# A nanobody against a Pseudomonadaceae integrase

Target, an integrase from Pseudomonadaceae: MHPLVEAVHHSTKRYRKKGGKANRRQQHARMIKFSQFCAAEGLNSPQQIGARQVIRYWRTEPMMRLADKTLENHYYALVILWELCGKSGTPPRPFMKAEREQRSQP

Starting nanobody, numbered sequentially rather than by an antibody scheme: DVQLQESGGGLVQAGGSLRLSCAASGSVDDFFFMGWWRQAPGKEREFVARIIDESSTLLADSVKGRFTISIDSAENTLALQMNRLKPEDTAVYYCFARRDGGYWGQGTQVTVSS

Folding the sequences together gives this model.
């Protein structure tokens, strides 16, 4: 397991400890998916995660395809991860459907 | 619903110590993690420390070696021991707890005079 992904998994494993709650399992999976994206971008520790990675994550094809509600729930998972990693403020918000359609136009 | 109440703030001279406490209405063991953020006038709220359990703590670089975060399960409280305080530590300190939602206390003022 990549060191960054392992660090995120280790610090978040208690979050899903109260199993049976679908929301917690989904949110944990979203945190791990984002950490895998950061690892693929060449980051090696959670301390290196920044707003740049979050913005780039929102621009990936899978994120660009999500319904606004699903994308918003993804954002809330990153808010929790942001807090856990000791970041100030909140992560950059995703682009909603109207914004994504405007950006994709020639 | 979760209620958090901070105490222990006050005025202290630079170099002094304070211990903040945060009492929770629910069991502290039910939270994913708890922590402390602070906000100085005209600035954004910034991270100070958070604790998942006794062996999993994180402190901001600006407070490492001076502050210690802990949970007392018997008293059901979160604590922040603040040593060698500096005027830059002056802020309102907020207790935070994460369950599914995030919960904030009302804050306690810490003022460090030079």
């Amino acid at each position: 397991m990549h060191p960054l992904v392992e660090a995120v998994h280790h610090s978040t494993k208690r979050y899903r400890k109260k199993g049976g709650k679908a929301n917690r399992r989904q949110q944990h999976a979203r945190m791990i998916k984002f950490s895998q994206f950061c690892a693929a971008e060449g980051l090696n520790s959670p301390q290196q995660i920044g707003a740049r990675q979050v913005i780039r994550y929102w621009r990936t094809e899978p994120m660009m395809r999500l319904a606004d509600k699903t994308l918003e729930n993804h954002y809330y998972a990153l808010v929790i991860l942001w807090e856990l990693c000791g970041k100030s403020g909140t992560p950059p918000r995703p682009f909603m459907k109207a914004e994504r359609e405007q950006r994709s136009q020639p | 619903d979760v209620q958090l109440q901070e105490s222990g703030g006050g005025l202290v001279q630079a170099g002094g110590s304070l211990r903040l406490s945060c009492a929770a209405s629910g069991s502290v063991d039910d939270f994913f993690f708890m922590g402390w953020w602070r906000q100085a006038p005209g600035k954004e709220r910034e991270f100070v420390a958070r604790i998942i359990d006794e062996s999993s703590t994180l402190l901001a670089d600006s407070v490492k070696g001076r502050f210690t975060i802990s949970i007392d399960s018997a008293e059901n409280t979160l604590a922040l021991q603040m040593n060698r305080l500096k005027p830059e530590d002056t802020a309102v300190y907020y207790c935070f707890a994460r369950r599914d939602g995030g919960y904030w206390g009302q804050g306690t003022q810490v003022t460090v005079s030079s």

All structures and effects on binding described here came from computational prediction, and none was measured in a laboratory.

## The CDR loops beside the target's basic residues

Round 1 introduced Phe31Leu/Ile52Lys into the binder. Phe31 in CDR1 had grazed target Arg14, while Ile52 in CDR2 lay against target Ser11 and Leu84 and shared a backbone hydrogen bond with Arg14. What the pair did to predicted binding was weaken it, so the starting sequence remained the working design. Leu31 made a backbone hydrogen bond with target Lys18, and Lys52 bonded to the backbone of target Ser11 while still touching Leu84. Binder Asp30 gained a salt bridge to target Arg24, but binder Asp29 and Phe32 lost target Arg14 and Thr12, respectively. Lysine may have been unwelcome beside this basic helix, though neither mutation was isolated.

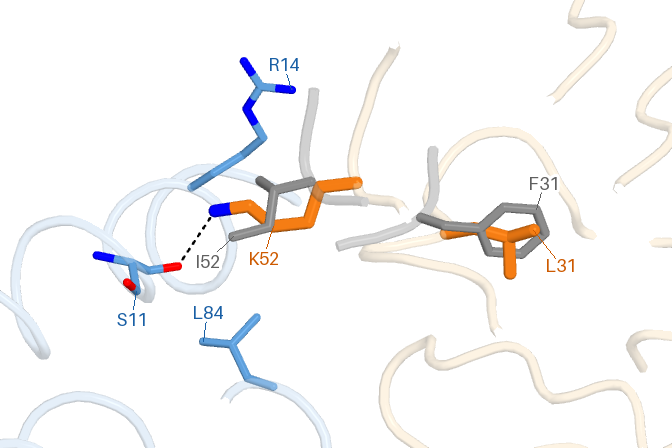
Phe31Leu/Ile52Lys with target Ser11, Arg14 and Leu84, showing old side chains in gray, new ones in orange and target residues in blue. Here and below, any dashes link polar atoms that lie close in one sampled model; some don't hold up in repeat predictions, and the text doesn't count them.

Round 2 tried Arg99Asp in CDR3, where the arginine had brushed target Tyr15 and Arg24. The mutation was predicted to strengthen binding and entered the working design. Asp99 only skimmed target Arg24. At target Arg14, binder Asp53 gained a salt bridge and binder Asp29 lost its backbone hydrogen bond. Reversing the charge near Arg24 probably turned repulsion into attraction, which can act without close contact.

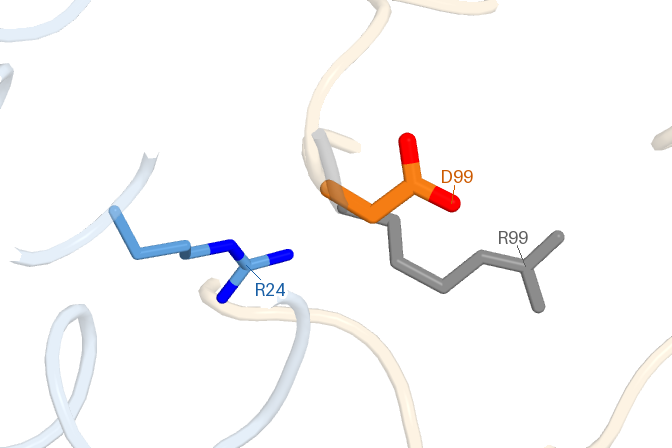
Arg99Asp beside target Arg24.

Round 3 combined Asp30Ser/Phe31Leu in CDR1. In the working design, Asp30 had no lasting partner and Phe31 shared a backbone hydrogen bond with target Lys18. The variant's predicted engagement with the target faded sharply, and it was dropped. The binder could not be placed reliably, so no contacts were available to explain the loss.

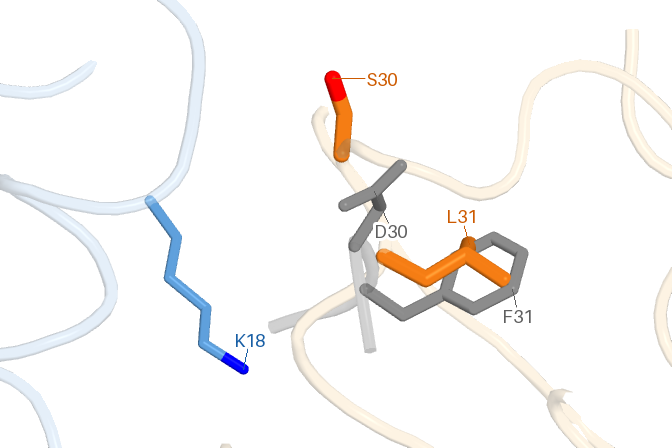
Asp30Ser/Phe31Leu laid onto the earlier design's pose, with target Lys18.

## The face against target Glu83 and Leu84

Round 4 made Arg50Lys/Arg98His. Arg50 in CDR2 had rested on target Leu84 and hydrogen-bonded to its backbone, while Arg98 in CDR3 lay against target Ile80 and formed a salt bridge with Glu83. Put simply, this binder was expected to stick far less tightly, and it was set aside. No dependable arrangement emerged. Lysine lacks arginine's broad hydrogen-bonding head, and histidine is shorter and mostly neutral, so either change could have been responsible.

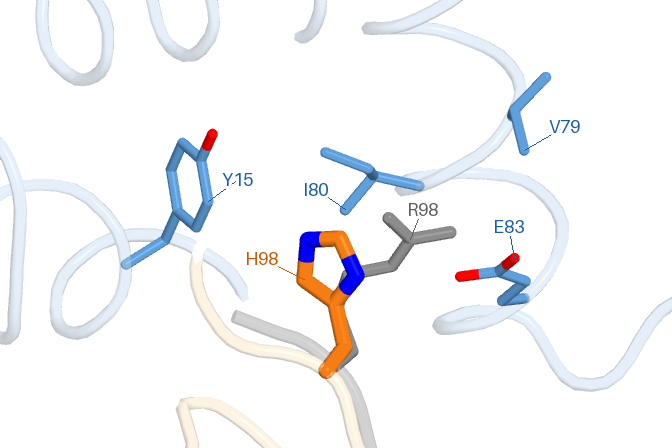
Arg98His laid onto the earlier design's pose, with target Tyr15, Val79, Ile80 and Glu83.

Round 5 tested Phe33Val in CDR1, where the ring had covered target Glu83 and Leu84. Computed affinity decreased relative to the working design, so Phe33 stayed. Valine reached only Leu84. Binder Arg50 stopped leaning on that leucine, although binder Ile52 settled against target Arg14. The smaller side chain probably left this part of the interface underfilled.

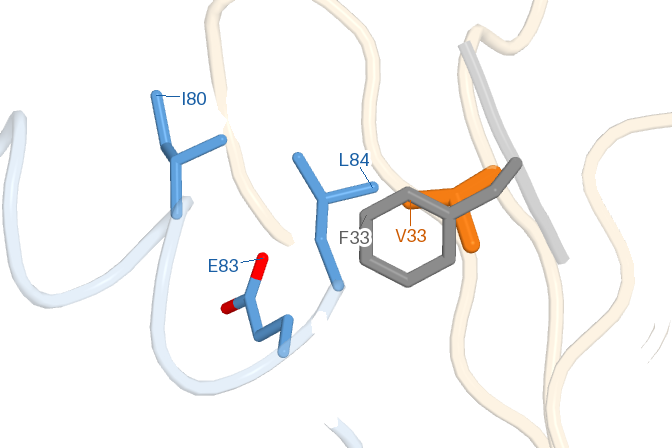
Phe33Val with target Ile80, Glu83 and Leu84.

## CDR2 and the edges of the site

Round 6 paired Asp30Ser/Ser56Asp, at CDR1 and CDR2 positions that had no consistent contact with the target. The predicted consequence for complex formation was a gain, and both mutations joined Arg99Asp in the working design. Ser30 lightly touched target Lys18, and Asp56 hydrogen-bonded to target Ser11. That bond was a plausible contributor, though the credit could not be divided. Serine's acceptance here also cast suspicion on Phe31Leu in round 3.

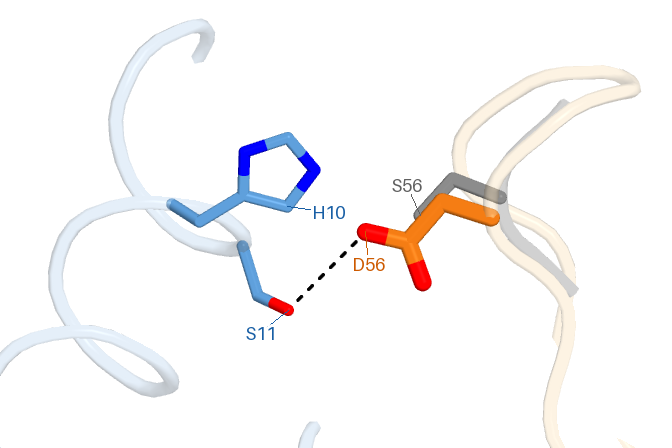
Ser56Asp with target His10 and Ser11.

Round 7 introduced Arg50Tyr/Asp99Ser. Arg50 had held target Leu84 through packing and a bond to its backbone, and Asp99 had sat at the fringe of target Arg24. The effect on modelled binding was to weaken it greatly, and neither mutation was kept. The binder's placement became uncertain. A rigid ring might not reproduce arginine's reach, and serine gave up an apparently useful charge.

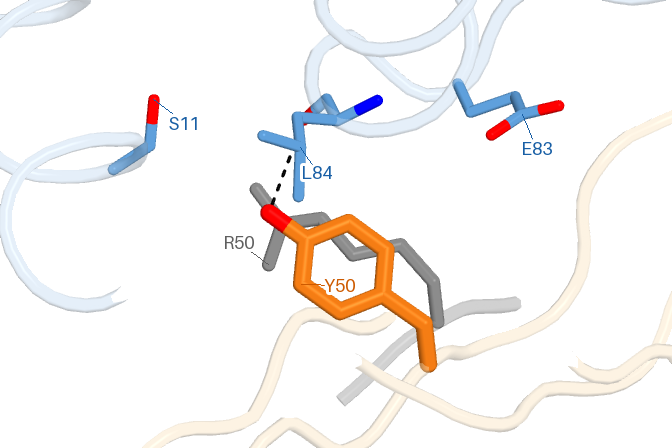
Arg50Tyr with target Ser11, Glu83 and Leu84.

Round 8 tried Ser30Thr/Leu58Ile. Ser30 had grazed target Lys18, and Leu58 in CDR2 had rested against target Cys85. In the computational screen, the pair was predicted to weaken binding and was discarded. Both new residues kept the same partners, so the contacts did not explain the result. Each mutation added a branch next to the backbone, which may have fitted less comfortably.

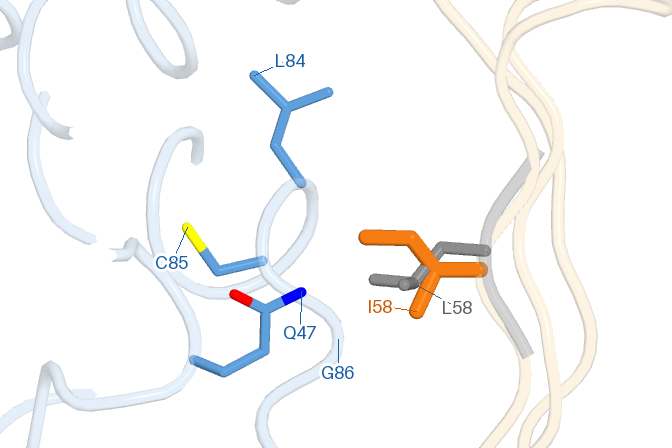
Leu58Ile with target Gln47, Leu84, Cys85 and Gly86.

Round 9 made Asp56Lys, replacing the side chain that hydrogen-bonded to target Ser11. Engagement with the target was predicted to fade, and Asp56 was retained. Lysine instead lay against target His10 and bonded to its backbone. These contacts apparently did not make up for losing the Ser11 bond and bringing positive charge toward a basic helix.

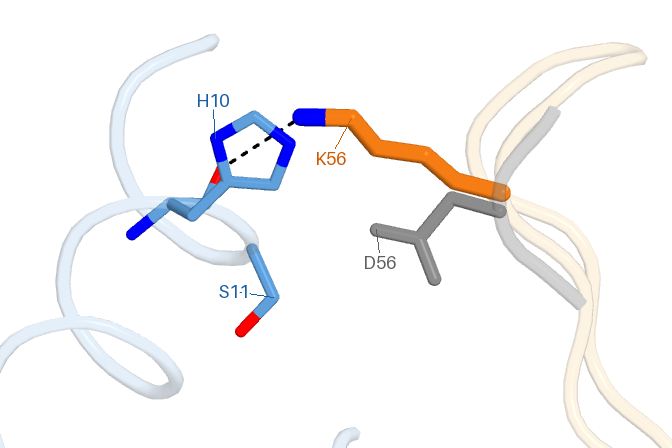
Asp56Lys with target His10 and Ser11.

## CDR1 between target Tyr15 and Leu84

Round 10 combined Phe32Val/Phe96Arg. Phe32 in CDR1 had nestled among target Thr12, Tyr15, Ile80 and Leu84, while Phe96 in CDR3 lay against target Glu83. In short, the binder was expected to hold on much less tightly, and both phenylalanines stayed. Val32 kept only Tyr15, and Arg96 formed a salt bridge with Glu83. Binder Arg50 lost its packing against target Leu84, and binder Asp56 its bond to target Ser11. Removing a ring that spanned the target's helices probably outweighed the new charge pair, although Arg96 may have carried its own cost.

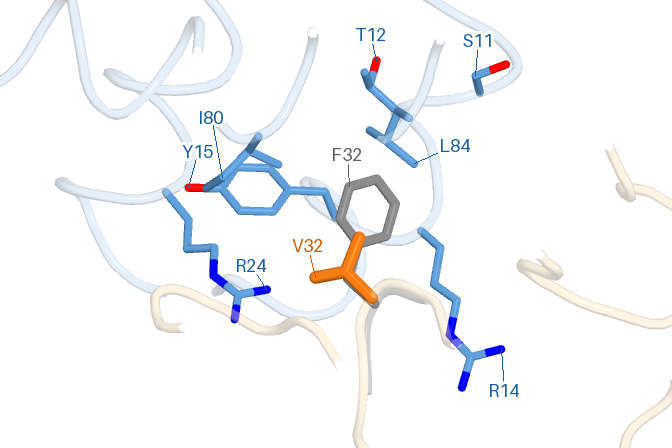
Phe32Val with target Ser11, Thr12, Arg14, Tyr15, Arg24, Ile80 and Leu84.

Round 11 tested Ser30Gly/Phe32Gln, changing the serine near target Lys18 and the ring in that same largely hydrophobic patch. Predicted affinity fell below that of the working design, which was kept. Gly30 still skimmed Lys18, while Gln32 lay against target Tyr15 and Lys18, away from Ile80 and Leu84. Binder Ile52 traded its packing against target Ser11 for Arg14, and the binder's Arg50 packing and Asp56 bond disappeared again. A polar amide seemed a poor substitute for the ring, though glycine's flexibility could also have mattered.

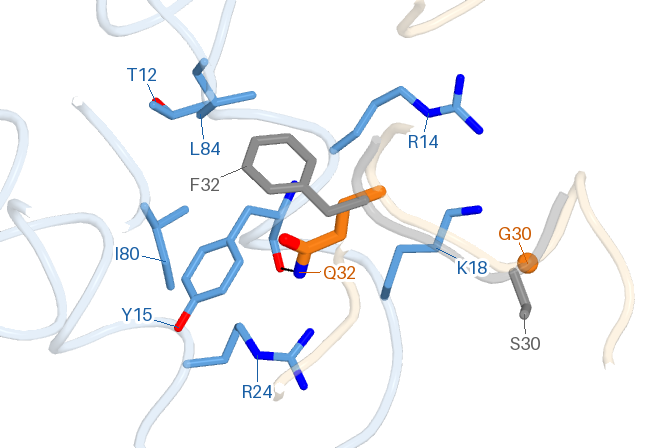
Ser30Gly/Phe32Gln with target Thr12, Arg14, Tyr15, Lys18, Arg24, Ile80 and Leu84.

## The charged side chains of CDR2 and CDR3

Round 12 introduced Arg50Asn alone, where arginine had lain along target Leu84 and bonded to its backbone. For complex formation, the computed result was a loss, so Arg50 remained. Asn50 hydrogen-bonded to the backbones of target Glu83 and Leu84 but no longer covered the leucine. In the binder framework, Trp37 moved from target Glu83 to Gly86 and Phe47 lost its backbone bond with target Ser88. Binder Asp56 also let go of target Ser11. Hydrogen bonding alone seemed insufficient here, suggesting that arginine's length and shape mattered too.

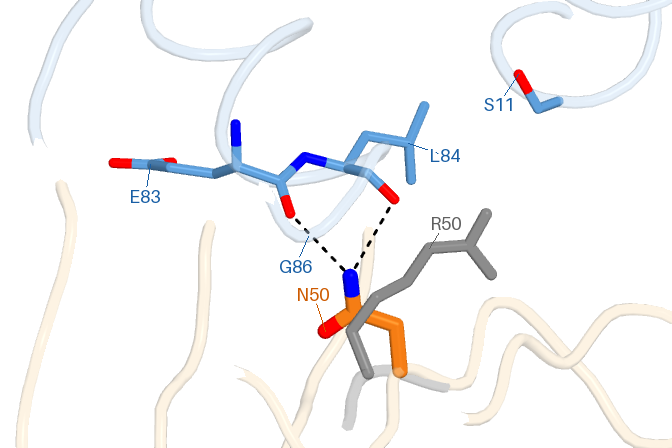
Arg50Asn with target Ser11, Glu83, Leu84 and Gly86.

Round 13 tried Asp99Leu, where aspartate had made only glancing contact with target Arg24. What this did to predicted binding was reduce it, and Asp99 was kept. Leucine brushed target Tyr15, Lys18 and Arg24 without settling firmly against any. With aspartate now favored over both arginine and leucine, negative charge looked like this position's useful property.

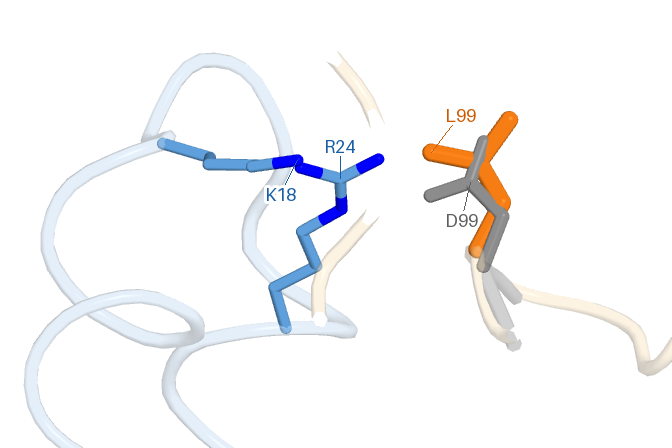
Asp99Leu with target Lys18 and Arg24.

Round 14 made Arg50Thr/Ile52Ser in CDR2. Both old residues had contacted target Leu84, and Ile52 had also met target Ser11 and Arg14. The pair was predicted to weaken binding severely and went no further. The modelled complex was too uncertain to read. Two short polar side chains may have left Leu84 poorly covered, but their effects could not be separated.

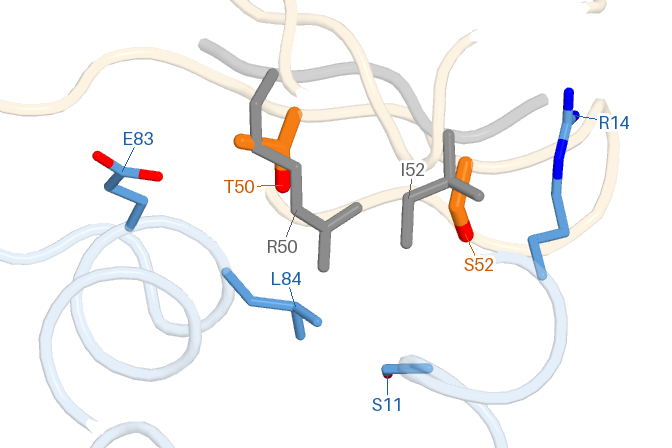
Arg50Thr/Ile52Ser with target Ser11, Arg14, Glu83 and Leu84.

Round 15 tested Arg98Asn, replacing the residue that lay on target Ile80 and paired with Glu83. The variant's expected engagement dropped steeply, and Arg98 stayed. Asn98 still touched Ile80 and bonded to the backbone of target Tyr76, but its salt bridge was gone and the binder shifted. Binder Arg50 took over the pairing with target Glu83, and binder Asp56 paired with target Arg14. Meanwhile, binder Phe32, Phe33 and Trp37 lost target Thr12, Leu84 and Glu83, respectively. The original salt bridge probably helped align the whole aromatic face.

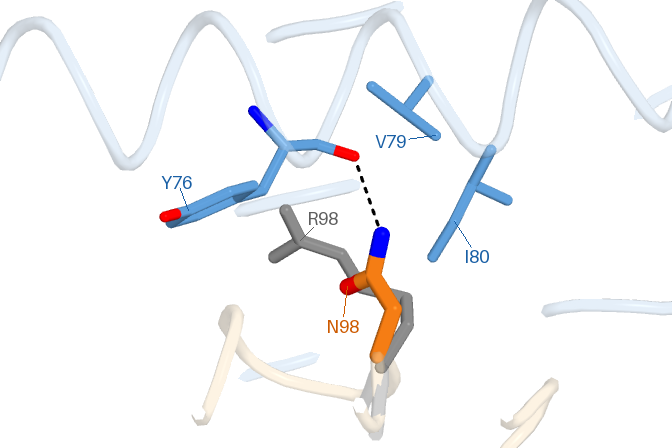
Arg98Asn with target Tyr76, Val79 and Ile80, the old binder laid onto the new pose.

Round 16 combined Leu58Arg/Asp99Thr. Leu58 had sat against target Cys85, and Asp99 just within reach of target Arg24. Simply put, the binder was predicted to stick far more loosely, and the pair was dropped. No trustworthy placement was found. A long cation at a nonpolar contact and the removal of a negative charge were both plausible causes.

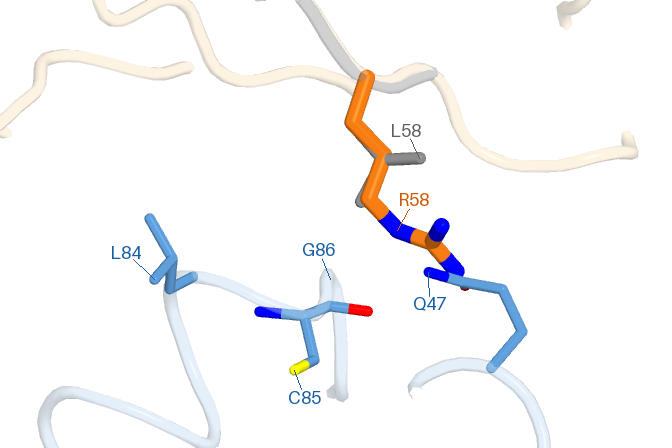
Leu58Arg laid onto the earlier design's pose, with target Gln47, Leu84, Cys85 and Gly86.

## The hydrophobic patch and its surroundings

Round 17 introduced Phe32Tyr/Asp99Gly. Phe32 had contacted target Thr12, Tyr15, Ile80 and Leu84, while Asp99 had grazed target Arg24. Modelled affinity decreased, leaving the working design unchanged. Tyr32 lay against target Tyr15, Lys18 and Arg24, hydrogen-bonding to the last, and Gly99 had no stable partner. The binder's Arg50 packing and Asp56 bond were lost. The hydroxyl may have drawn the ring out of the hydrophobic patch, although losing Asp99 could also account for the decline.

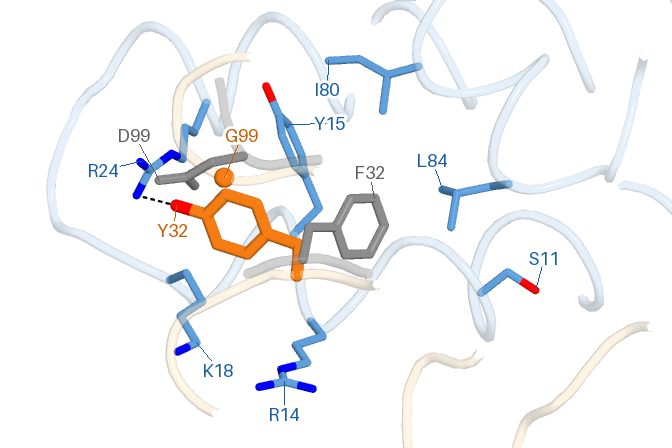
Phe32Tyr/Asp99Gly with target Ser11, Arg14, Tyr15, Lys18, Arg24, Ile80 and Leu84.

Round 18 tried Ile52Val/Gly101Arg. Ile52 had rested on target Ser11 and Leu84 and shared a backbone bond with Arg14, whereas Gly101 in CDR3 had no regular contact. The predicted consequence for the complex was a gain, and both mutations entered the working design. Val52 touched Ser11 and Leu84 only lightly, and Arg101 found no steady partner. The contacts did not explain the improvement or show which mutation produced it.

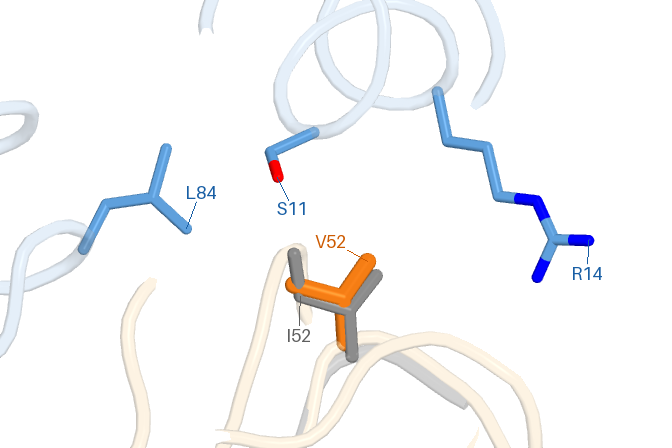
Ile52Val with target Ser11, Arg14 and Leu84.

Round 19 made Ser30Gln/Arg50Tyr. Ser30 had skimmed target Lys18, and Arg50 had gripped target Leu84 and its backbone. What the pair did to computed binding was weaken it greatly, and it was not adopted. The binder again had no reliable position. Tyrosine at position 50 was shared with round 7, making it the likelier cause, though it was never tested alone.

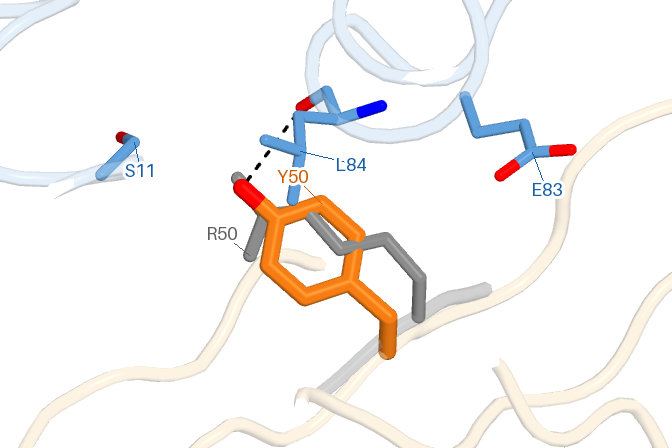
Arg50Tyr beside target Ser11, Glu83 and Leu84.

## The whole interface

The best design overall was the one from round 18, carrying Asp30Ser/Ile52Val/Ser56Asp/Arg99Asp/Gly101Arg. It was predicted to bind far better than the starting nanobody, and its interface was modelled with confidence.

Final sequence: DVQLQESGGGLVQAGGSLRLSCAASGSVDSFFFMGWWRQAPGKEREFVARIVDESDTLLADSVKGRFTISIDSAENTLALQMNRLKPEDTAVYYCFARDDRGYWGQGTQVTVSS

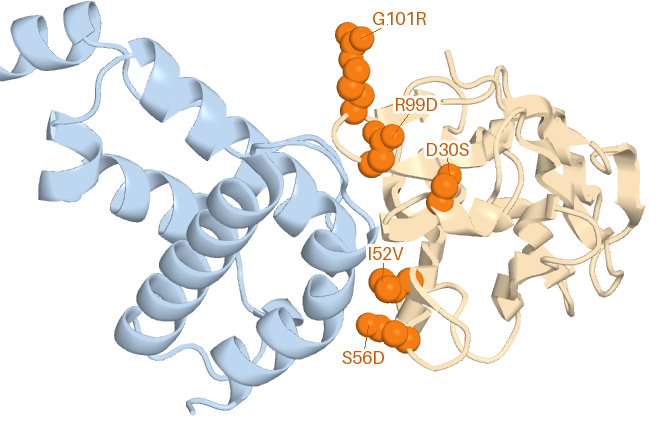
The whole final complex, with the target in pale blue, the binder in pale orange and side chains that differ from the start as orange spheres.

The predictions favored a binder that covered target Ile80, Glu83 and Leu84 with aromatic rings and long arginines. Phenylalanine was preferred at binder position 32, where it linked target Tyr15 to the hydrophobic patch, and at position 33, where it spanned Glu83 and Leu84. Arginine was preferred at position 98 for its salt bridge to target Glu83, and at position 50 for combining packing with a bond to the backbone of target Leu84. Binder Trp37, Phe47, Leu58 and Phe96 completed this face, though none was varied alone.

Along the target's basic stretch, the predictions favored aspartates on the binder: Asp56 bonding to target Ser11 and Asp99 near target Arg24. The unchanged binder Asp53 and Asp100 formed salt bridges with target Arg14 and Arg24, respectively. This preference appeared to be local, since arginine was accepted at binder position 101, which made no steady contact. Binder position 52 accommodated valine, while variants with lysine or serine there fared worse.

The predictions argued against shortening the binder's central rings, making position 32 more polar, replacing Arg50 or Arg98, and placing positive charge at positions 56 or 99. New hydrogen bonds or salt bridges did not rescue variants that gave up the packing around target Leu84.